This tutorial follows a nanobody, the small single-domain kind of antibody, as its residues are changed against one protein target. The target is a GNAT-family acetyltransferase from Brevibacterium, and the sequence shown may be one domain of it. Enzymes of this family typically move an acetyl group from acetyl-CoA onto another molecule. Structures and outcomes alike are computed, not measured: they are plausible predictions from a structural model, and no experiment has confirmed them.

The target's sequence: MTPELRITDLIPSLQQLVDLYDSVGWLAYTRDPEALAASVAGSQWLRSAWCGESLIGLIRILTDGHTIAYLQDILVHPEEQRTGVGKALMAEAADAFSHVRQFVLITDDEERQQSFYRACGFSTAAENNIHAFVKSQ
The starting nanobody's sequence: QVKLEESGGGLVQAGGSLRLSCAASGSISSLNDMGWFRQAPGKEREFVADIRLSSGSTYYADSVKGRFTIYRDNYKNTVYLQMNSLKPEDTAVYYCNAAPKVPGPDYWGQGTQVTVSS

The two are predicted to dock like this:
């Protein structure tokens, strides 16, 4: 029997989080596992994607539940990329936050990332006559 | 896109020194951190050191503290690892690493071999 995709609001274990973040090469997050766990615990909205007992994806959003949803992390295990898991996770968020005034994220200038977000219905701040300001920390 | 290019690896006697360089090119303003990892044969890749590009703050793995120093030039696009008091245990492929400002995978160089003979 082939395990089917299951999306839940279960918070993965620290080891499951570290394994997922490492698998996609987000080492700034896994260098400090305690900060990663605290970041997940401090997020108001999260969905995890599973194949059997294996964590294969995560979407993590900071939100007040009413006016803004900030997409901080969306990641899919490399072996499950291009199988629709990322879009399924984003669909959960889009449904949950159809009412907010601002549904926003920041990403790099990589074409693959931009193509994914455009396919999910996002457009850039510039296309909306909006400016985003970033402070180097 | 960011490209990382290491140099400075080689063969050195125990107790000796080497300096590794990593030159970054491309969208380098998109980076938070640059640093070094290493991987010995049969072992997992491990953190060595990094530097926060905005502040210059440095961080080191316990195994290299006091022996290795990470620093950058005034141009912010080249990072160095000064390795002193080298031990055979430091033998590894050393990889330059850069962490982006935004959520996403780190960037990696091709690696440079460091071999410390007894």

Residues are numbered sequentially along each chain, so the nanobody numbers do not follow an antibody numbering scheme.

In the starting model, the nanobody sits against a helical stretch of the target running from Val24 to Arg31, together with nearby loops. Its third binding loop, CDR3, does much of the work. Val102 lies against the target's Ile106, Thr107 and Asp108; Pro103 and Pro105 both meet the target's Trp26; and Asp106 rests on the target's Leu27 while its backbone hydrogen-bonds with the backbone of Gly25. Lys101 hydrogen-bonds to the target's Ser136. From CDR2, Asp50 forms a salt bridge with the target's Arg31, and Ser54 hydrogen-bonds to the backbone of Gln137. The framework takes part too: Phe37 and Trp108 lie against Leu27, and Phe47 against Arg31. This starting design is the first reference, and each mutant is compared with the best design so far.

What happens with glutamate in place of Asp106, near the end of CDR3? The modelled interaction gets weaker, so the reference stays as it is. Asp106 touches the target's Leu27 and pairs with Gly25 through its backbone, but the model gives no reliable placement for Glu106, so its new contacts cannot be read. Glutamate keeps the negative charge and carries it on a longer side chain. A plausible inference is that this longer, still charged group is hard to accommodate beside a nonpolar leucine.

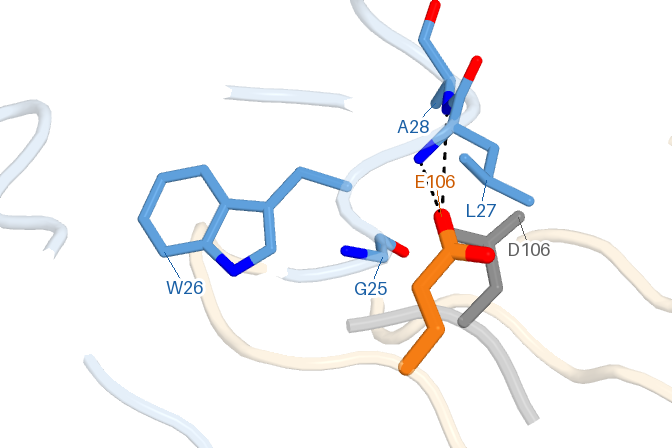
Glutamate in place of Asp106, with the old side chain in gray, the new one in orange and the target's Gly25, Trp26, Leu27 and Ala28 in blue. Each close-up shows one of several predicted models, with close polar atoms joined by dashes; the text goes by what most predictions agree on, which may be fewer bonds.

Now take two swaps together: phenylalanine in place of Asp50 in CDR2, and alanine in place of Val102 in CDR3. Does the pair help or hurt? The modelled interaction gets stronger, and this mutant becomes the reference. Asp50 gives up its salt bridge with the target's Arg31, and Phe50 packs against that same arginine instead. The binder's Asp33 now forms a salt bridge with Arg31, which may make up for the lost charge pairing. Ala102 still touches Ile106, Thr107 and Asp108, despite being smaller than valine. Pro103 also gains contact with Ile106, while Gln1 loses its packing on Glu110. Because the swaps arrive together, neither can be given the credit alone.

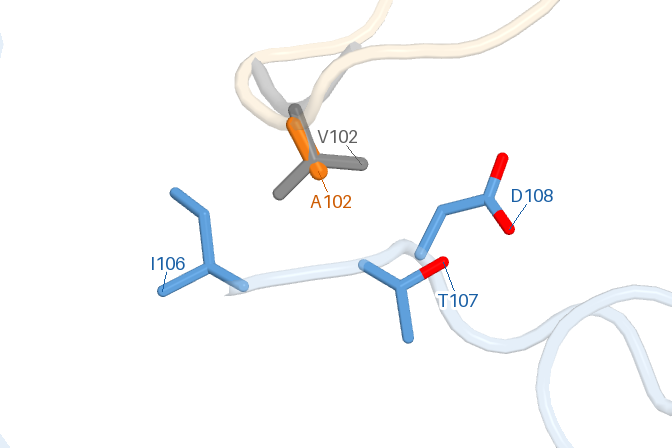
Alanine in place of Val102, shown with the target's Ile106, Thr107 and Asp108.

Can isoleucine in place of Ser55, in CDR2, improve this reference? The modelled interaction stays about the same, and the swap is not carried forward. Neither Ser55 nor Ile55 makes a steady contact with the target, which fits the flat result. The small changes are elsewhere: Tyr107 gains packing on the target's Glu110, and Pro103 loses its contact with Ile106. A greasier side chain has little to offer where it meets nothing.

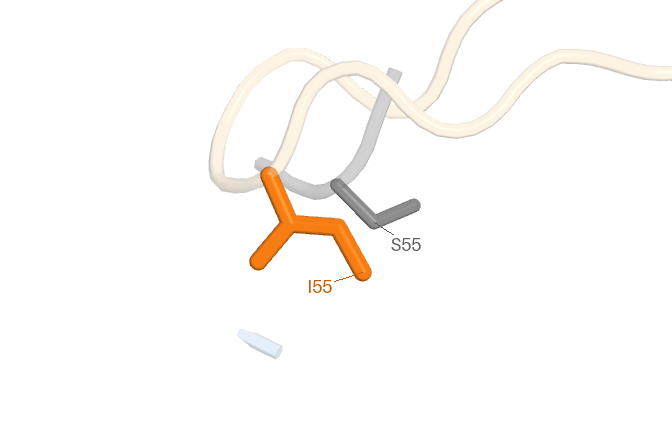
Isoleucine in place of Ser55, where no target residue is close enough to be drawn.

What about the neighbouring position, with glutamine in place of Ser54? Again the modelled interaction is about the same, and the reference keeps its serine. Ser54 packs against the target's Ser136 and Gln137, and its side chain hydrogen-bonds to the backbone of Gln137. Gln54 keeps the packing but not the hydrogen bond. One possible reading is that the larger side chain's contact roughly offsets that loss.

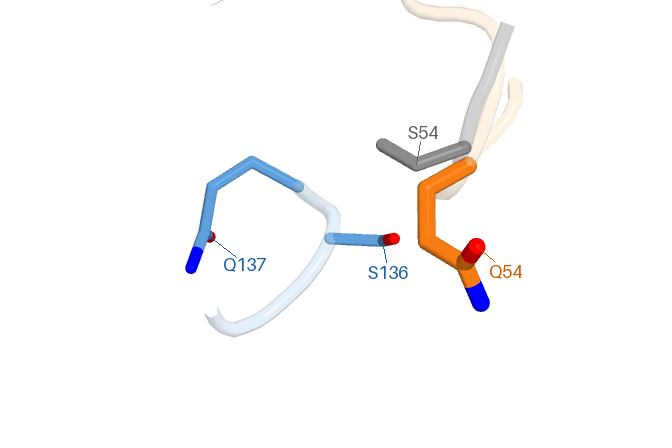
Glutamine in place of Ser54, shown with the target's Ser136 and Gln137.

Consider a residue that does not steadily touch the target at all. What does tyrosine do in place of Pro100, early in CDR3? The modelled interaction gets far weaker, and the reference is unchanged. Direct contacts do not explain this, since Pro100 has none to lose and Tyr100 cannot be placed with any certainty. Proline is rigid and tyrosine is bulky, so the swap may disturb the loop itself, but that is only an inference.

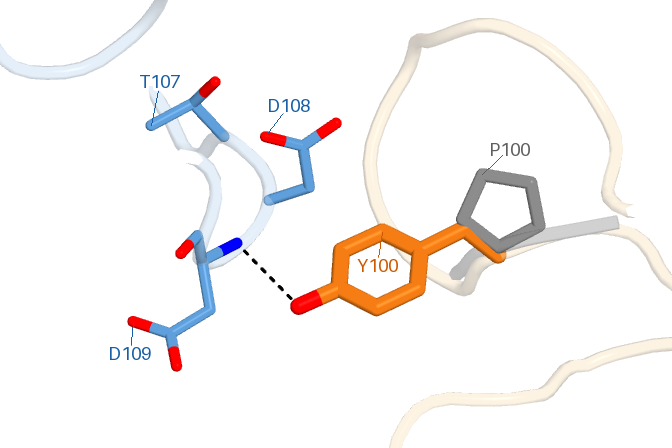
Tyrosine in place of Pro100, shown with the target's Thr107, Asp108 and Asp109.

Further along the same loop, how does the design take valine in place of Gly104? Badly, by this prediction: the modelled interaction gets much weaker, and the glycine stays. Gly104 makes only slight contact with the target's Trp26 and Gln113, and the model finds no dependable position for Val104. Glycine has no side chain beyond a hydrogen, so the likely problem is added bulk in a tight spot.

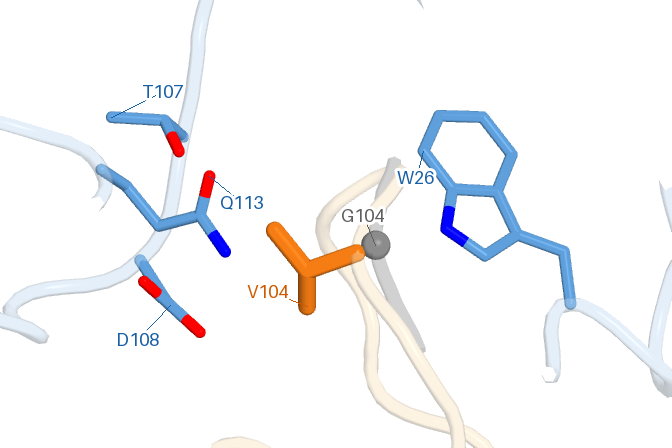
Valine in place of Gly104, shown with the target's Trp26, Thr107, Asp108 and Gln113.

Does threonine serve in place of Pro103? The modelled interaction gets far weaker, and the reference keeps its proline. Pro103 packs against the target's Trp26, Gln72 and Ile106, two of which are strongly nonpolar. No trustworthy placement emerges for Thr103. Threonine's polar hydroxyl probably suits this greasy surface less well than proline's nonpolar ring.

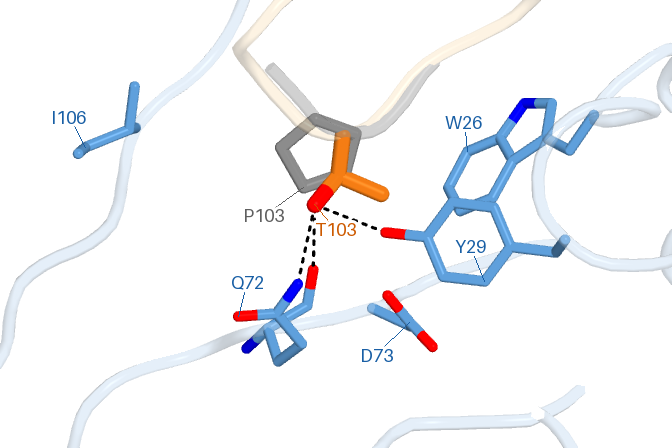
Threonine in place of Pro103, shown with the target's Trp26, Tyr29, Gln72, Asp73 and Ile106.

Next, two CDR3 swaps at once: proline in place of Ala102 and alanine in place of Gly104. Are such small side chains tolerated? Apparently not. The modelled interaction gets far weaker, and the reference holds. Ala102 packs on the target's Ile106, Thr107 and Asp108, while Gly104 lightly meets Trp26 and Gln113. Neither replacement has a position the model can vouch for. Proline restricts the backbone and alanine adds a little bulk, so either could be at fault, and this mutant cannot separate them.

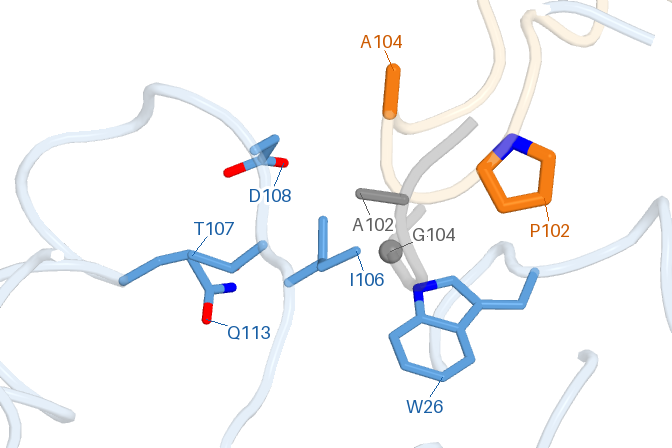
Proline in place of Ala102 and alanine in place of Gly104, shown with the target's Trp26, Ile106, Thr107, Asp108 and Gln113.

What if position 102 is changed alone, with isoleucine in place of Ala102? The modelled interaction again gets far weaker, so alanine remains. Ala102 lies against Ile106, Thr107 and Asp108 of the target, but Ile102 has no clear place in the model. Isoleucine is larger than alanine, and larger than the valine found in the starting design. Too much size is therefore a reasonable suspect.

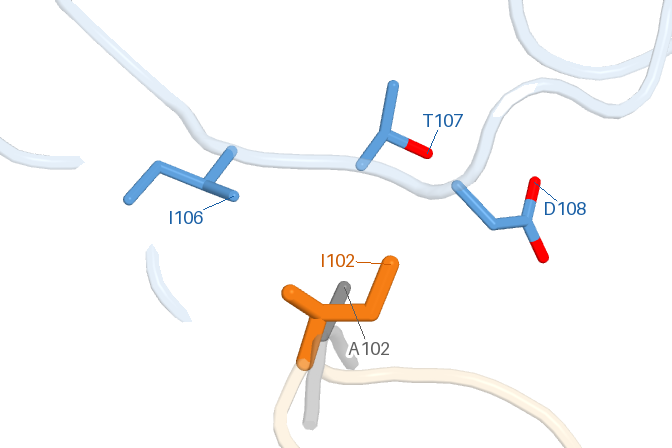
Isoleucine in place of Ala102, shown with the target's Ile106, Thr107 and Asp108.

Could a large aromatic residue find a partner where a smaller one did not, with tyrosine in place of Gly104? The modelled interaction gets far weaker here as well, and the reference is kept. Gly104's light touch on the target's Trp26 and Gln113 gives way to a side chain the model cannot position with confidence. As with valine, the simplest inference is that this spot has little room for a side chain.

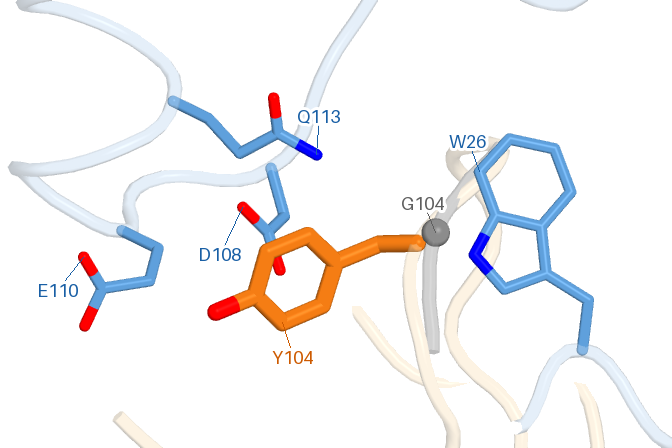
Tyrosine in place of Gly104, shown with the target's Trp26, Asp108, Glu110 and Gln113.

Return to position 106, this time with methionine in place of Asp106. Does removing the charge matter? The modelled interaction gets far stronger, and this mutant becomes the reference. The backbone hydrogen bond with the target's Gly25 survives. Asp106 also had a side-chain hydrogen bond to the backbone of Leu27; Met106 gives that up and packs on Leu27, Ala28 and Arg31. The gain comes despite losses elsewhere: Ser54's hydrogen bond to the backbone of Gln137, Ala102's contact with Ile106 and Tyr107's hydrogen bond to Glu110. A long, nonpolar side chain probably suits the surface around Leu27 and Ala28 better than a short, charged one.

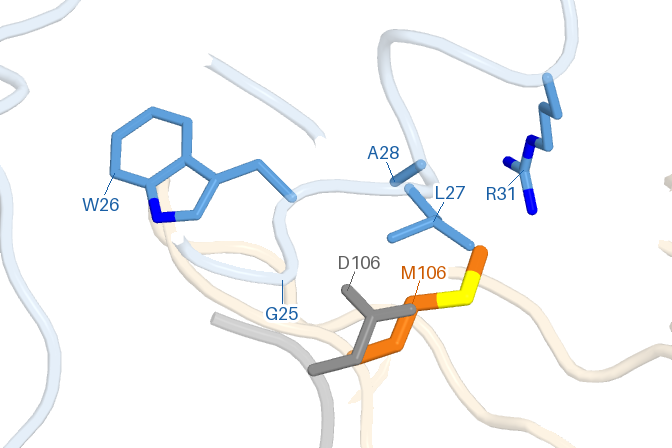
Methionine in place of Asp106, shown with the target's Gly25, Trp26, Leu27, Ala28 and Arg31.

Now suppose the reference takes aspartate in place of Phe50 and asparagine in place of Met106. Can polar contacts do the same job? The modelled interaction gets far weaker, and the reference stands. On paper the mutant gains a good deal: Asp50 forms a salt bridge with the target's Arg31, Asn106 hydrogen-bonds to the backbone of Leu27, and Arg52, Ser54 and Tyr107 each gain a hydrogen bond. But Phe50's packing on Arg31 disappears, Asn106 no longer packs on Ala28 or Arg31, and Asp33 loses its salt bridge. The lost packing may outweigh the new polar contacts, though the two swaps cannot be judged separately.

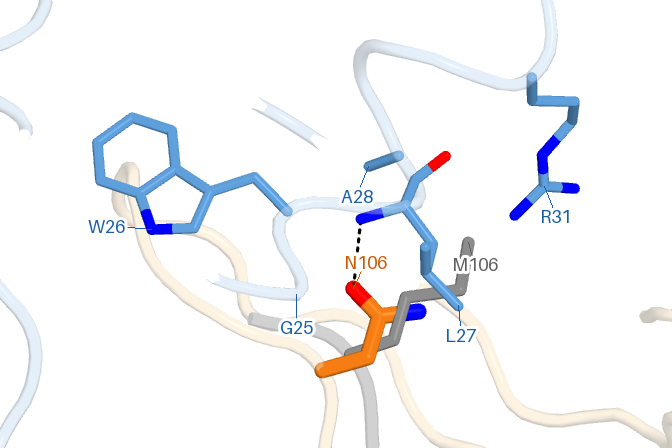
Asparagine in place of Met106, shown with the target's Gly25, Trp26, Leu27, Ala28 and Arg31.

Position 50 can be examined by itself. Is leucine in place of Phe50 greasy enough? The modelled interaction gets weaker, and phenylalanine stays. Both side chains pack on the target's Arg31, so the list of contacts does not show the difference. Leucine lacks an aromatic ring, and such rings often pair well with positively charged groups, which may be what is missed.

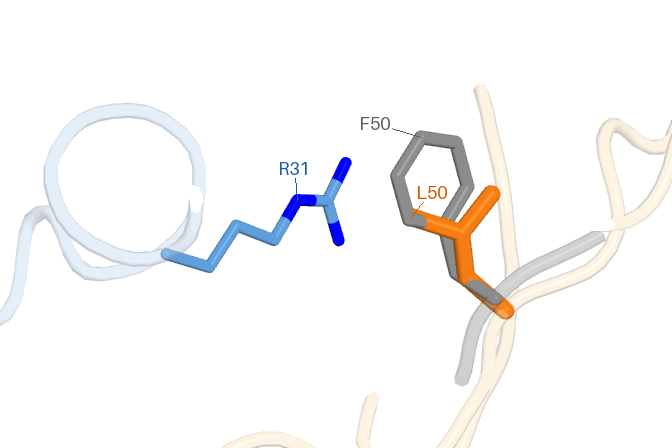
Leucine in place of Phe50, shown with the target's Arg31.

What does valine do in place of Ser54, the position where glutamine made little difference? The modelled interaction gets stronger, and the valine mutant becomes the reference. Val54 still packs on the target's Ser136 and Gln137, and its backbone now hydrogen-bonds with the backbone of Gln137. Lys101 also gains packing on Ser136. Valine offers more nonpolar surface than serine, which may help it settle here.

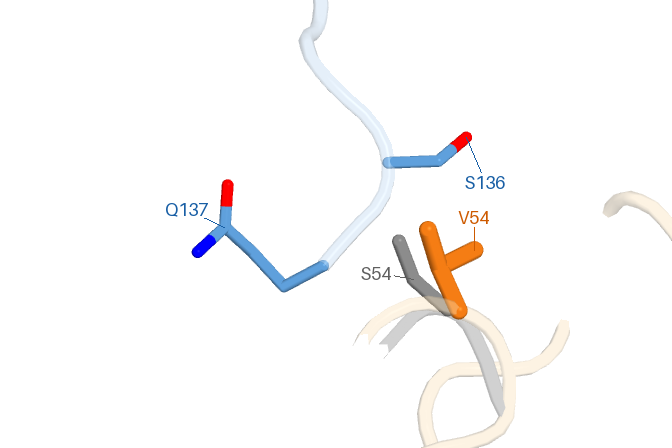
Valine in place of Ser54, shown with the target's Ser136 and Gln137.

With Val54 present, does leucine in place of Phe50 fare any differently? No: the modelled interaction gets weaker once more, and Phe50 is retained. Leu50 still packs on the target's Arg31, while Val54 loses its backbone hydrogen bond with Gln137. The repeated result fits the earlier inference that an aromatic ring is the better match for this arginine.

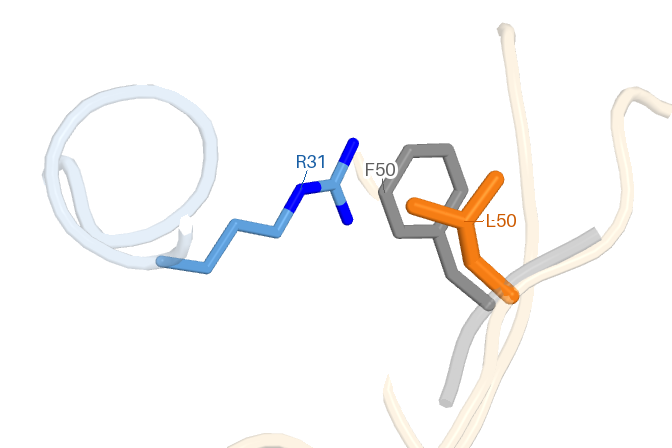
Leucine in place of Phe50 in the Val54 background, shown with the target's Arg31.

Two more CDR3 swaps come as a pair: glycine in place of Asn97 and valine in place of Lys101. What do they do to the reference? The modelled interaction gets weaker, and neither is kept. Asn97 only grazes the target's Arg31, and Gly97 has no steady contact. Lys101 hydrogen-bonds to Ser136 and packs on it, whereas Val101 merely skims Ile106 and Val134. Asn32 gains a hydrogen bond to the backbone of Gln137 and Phe50 reaches Ala28, but Asp33 loses its salt bridge with Arg31 and Met106 its packing there. Valine's side chain cannot hydrogen-bond, a likely part of the cost, though the pair leaves the shares unknown.

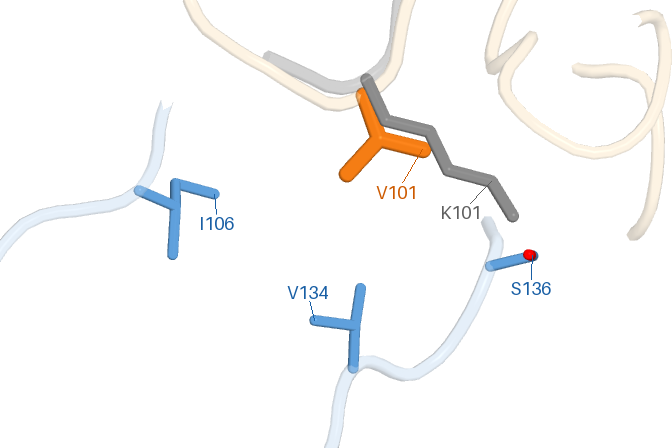
Valine in place of Lys101, shown with the target's Ile106, Val134 and Ser136.

How about aspartate in place of Phe50 together with serine in place of Met106? The modelled interaction gets far weaker, and the reference remains. Asp50 both packs on the target's Arg31 and forms a salt bridge with it. Ser106 keeps the backbone hydrogen bond with Gly25 but loses all of methionine's packing on Leu27, Ala28 and Arg31. Phe37's contact with Arg31, Val54's backbone hydrogen bond and Lys101's packing on Ser136 go too. Serine is small and polar, so it probably leaves the nonpolar surface poorly covered, but the effect of each swap remains unseparated.

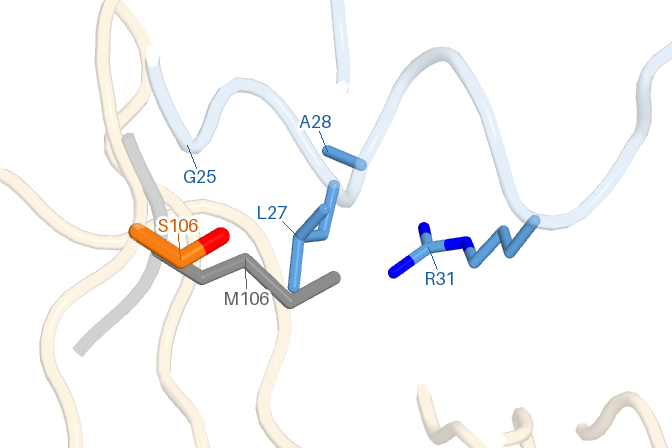
Serine in place of Met106, shown with the target's Gly25, Leu27, Ala28 and Arg31.

And leucine in place of Ala102 with valine in place of Pro105: does more grease in CDR3 help? The modelled interaction gets far weaker, and the reference is left alone. Leu102 actually gains a contact, packing on Ile106 as well as Thr107 and Asp108. Pro105 had packed on the target's Gly25 and Trp26, while Val105 only lightly meets them and Val24. Val54's backbone hydrogen bond and Lys101's packing on Ser136 are also lost. The weaker hold on Trp26 may contribute, but this double mutant cannot say which swap does the harm.

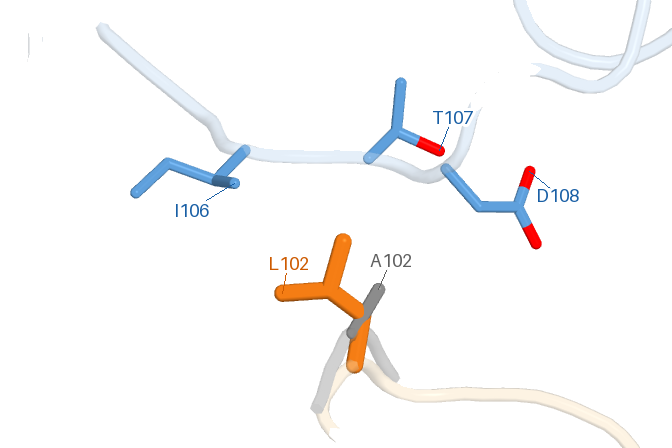
Leucine in place of Ala102, shown with the target's Ile106, Thr107 and Asp108.

The best design is therefore the reference that carries Phe50, Val54, Ala102 and Met106. Its modelled interaction is far stronger than that of the starting nanobody.

The best design's sequence: QVKLEESGGGLVQAGGSLRLSCAASGSISSLNDMGWFRQAPGKEREFVAFIRLVSGSTYYADSVKGRFTIYRDNYKNTVYLQMNSLKPEDTAVYYCNAAPKAPGPMYWGQGTQVTVSS

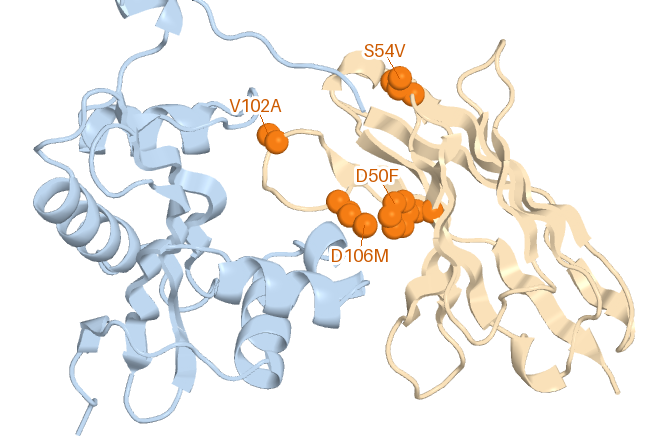
The whole complex, with the target in pale blue, the nanobody in pale orange and the side chains that differ from the start as orange spheres.

What does this target want from a binder? The predictions favor a long, nonpolar side chain at position 106, where methionine covers the target's Leu27, Ala28 and Arg31. Glutamate does worse there, and asparagine and serine appear only in much weaker double mutants. At position 50 they favor an aromatic ring against Arg31: leucine is weaker in both backgrounds, and a salt bridge from aspartate does not rescue the mutants that carry it. At position 54, valine beside Ser136 and Gln137 is favored over serine, with glutamine no better than serine.

The middle of CDR3 calls for restraint. Position 102 seems to want a small side chain near Ile106, Thr107 and Asp108; isoleucine alone is much worse, while the evidence on proline and leucine comes from double mutants. Gly104 is best left as glycine, since valine and tyrosine each cost a great deal. Pro103 should stay to meet Trp26 and Ile106, and Pro100 should stay even though it touches nothing steadily. Keeping Pro105 against Trp26 and Lys101 near Ser136 also looks prudent, with less certainty because each was changed only alongside another residue. Above all, the predictions warn against trading well-packed contacts around Leu27 and Arg31 for extra polar ones, and against adding bulk where CDR3 is already close to the target.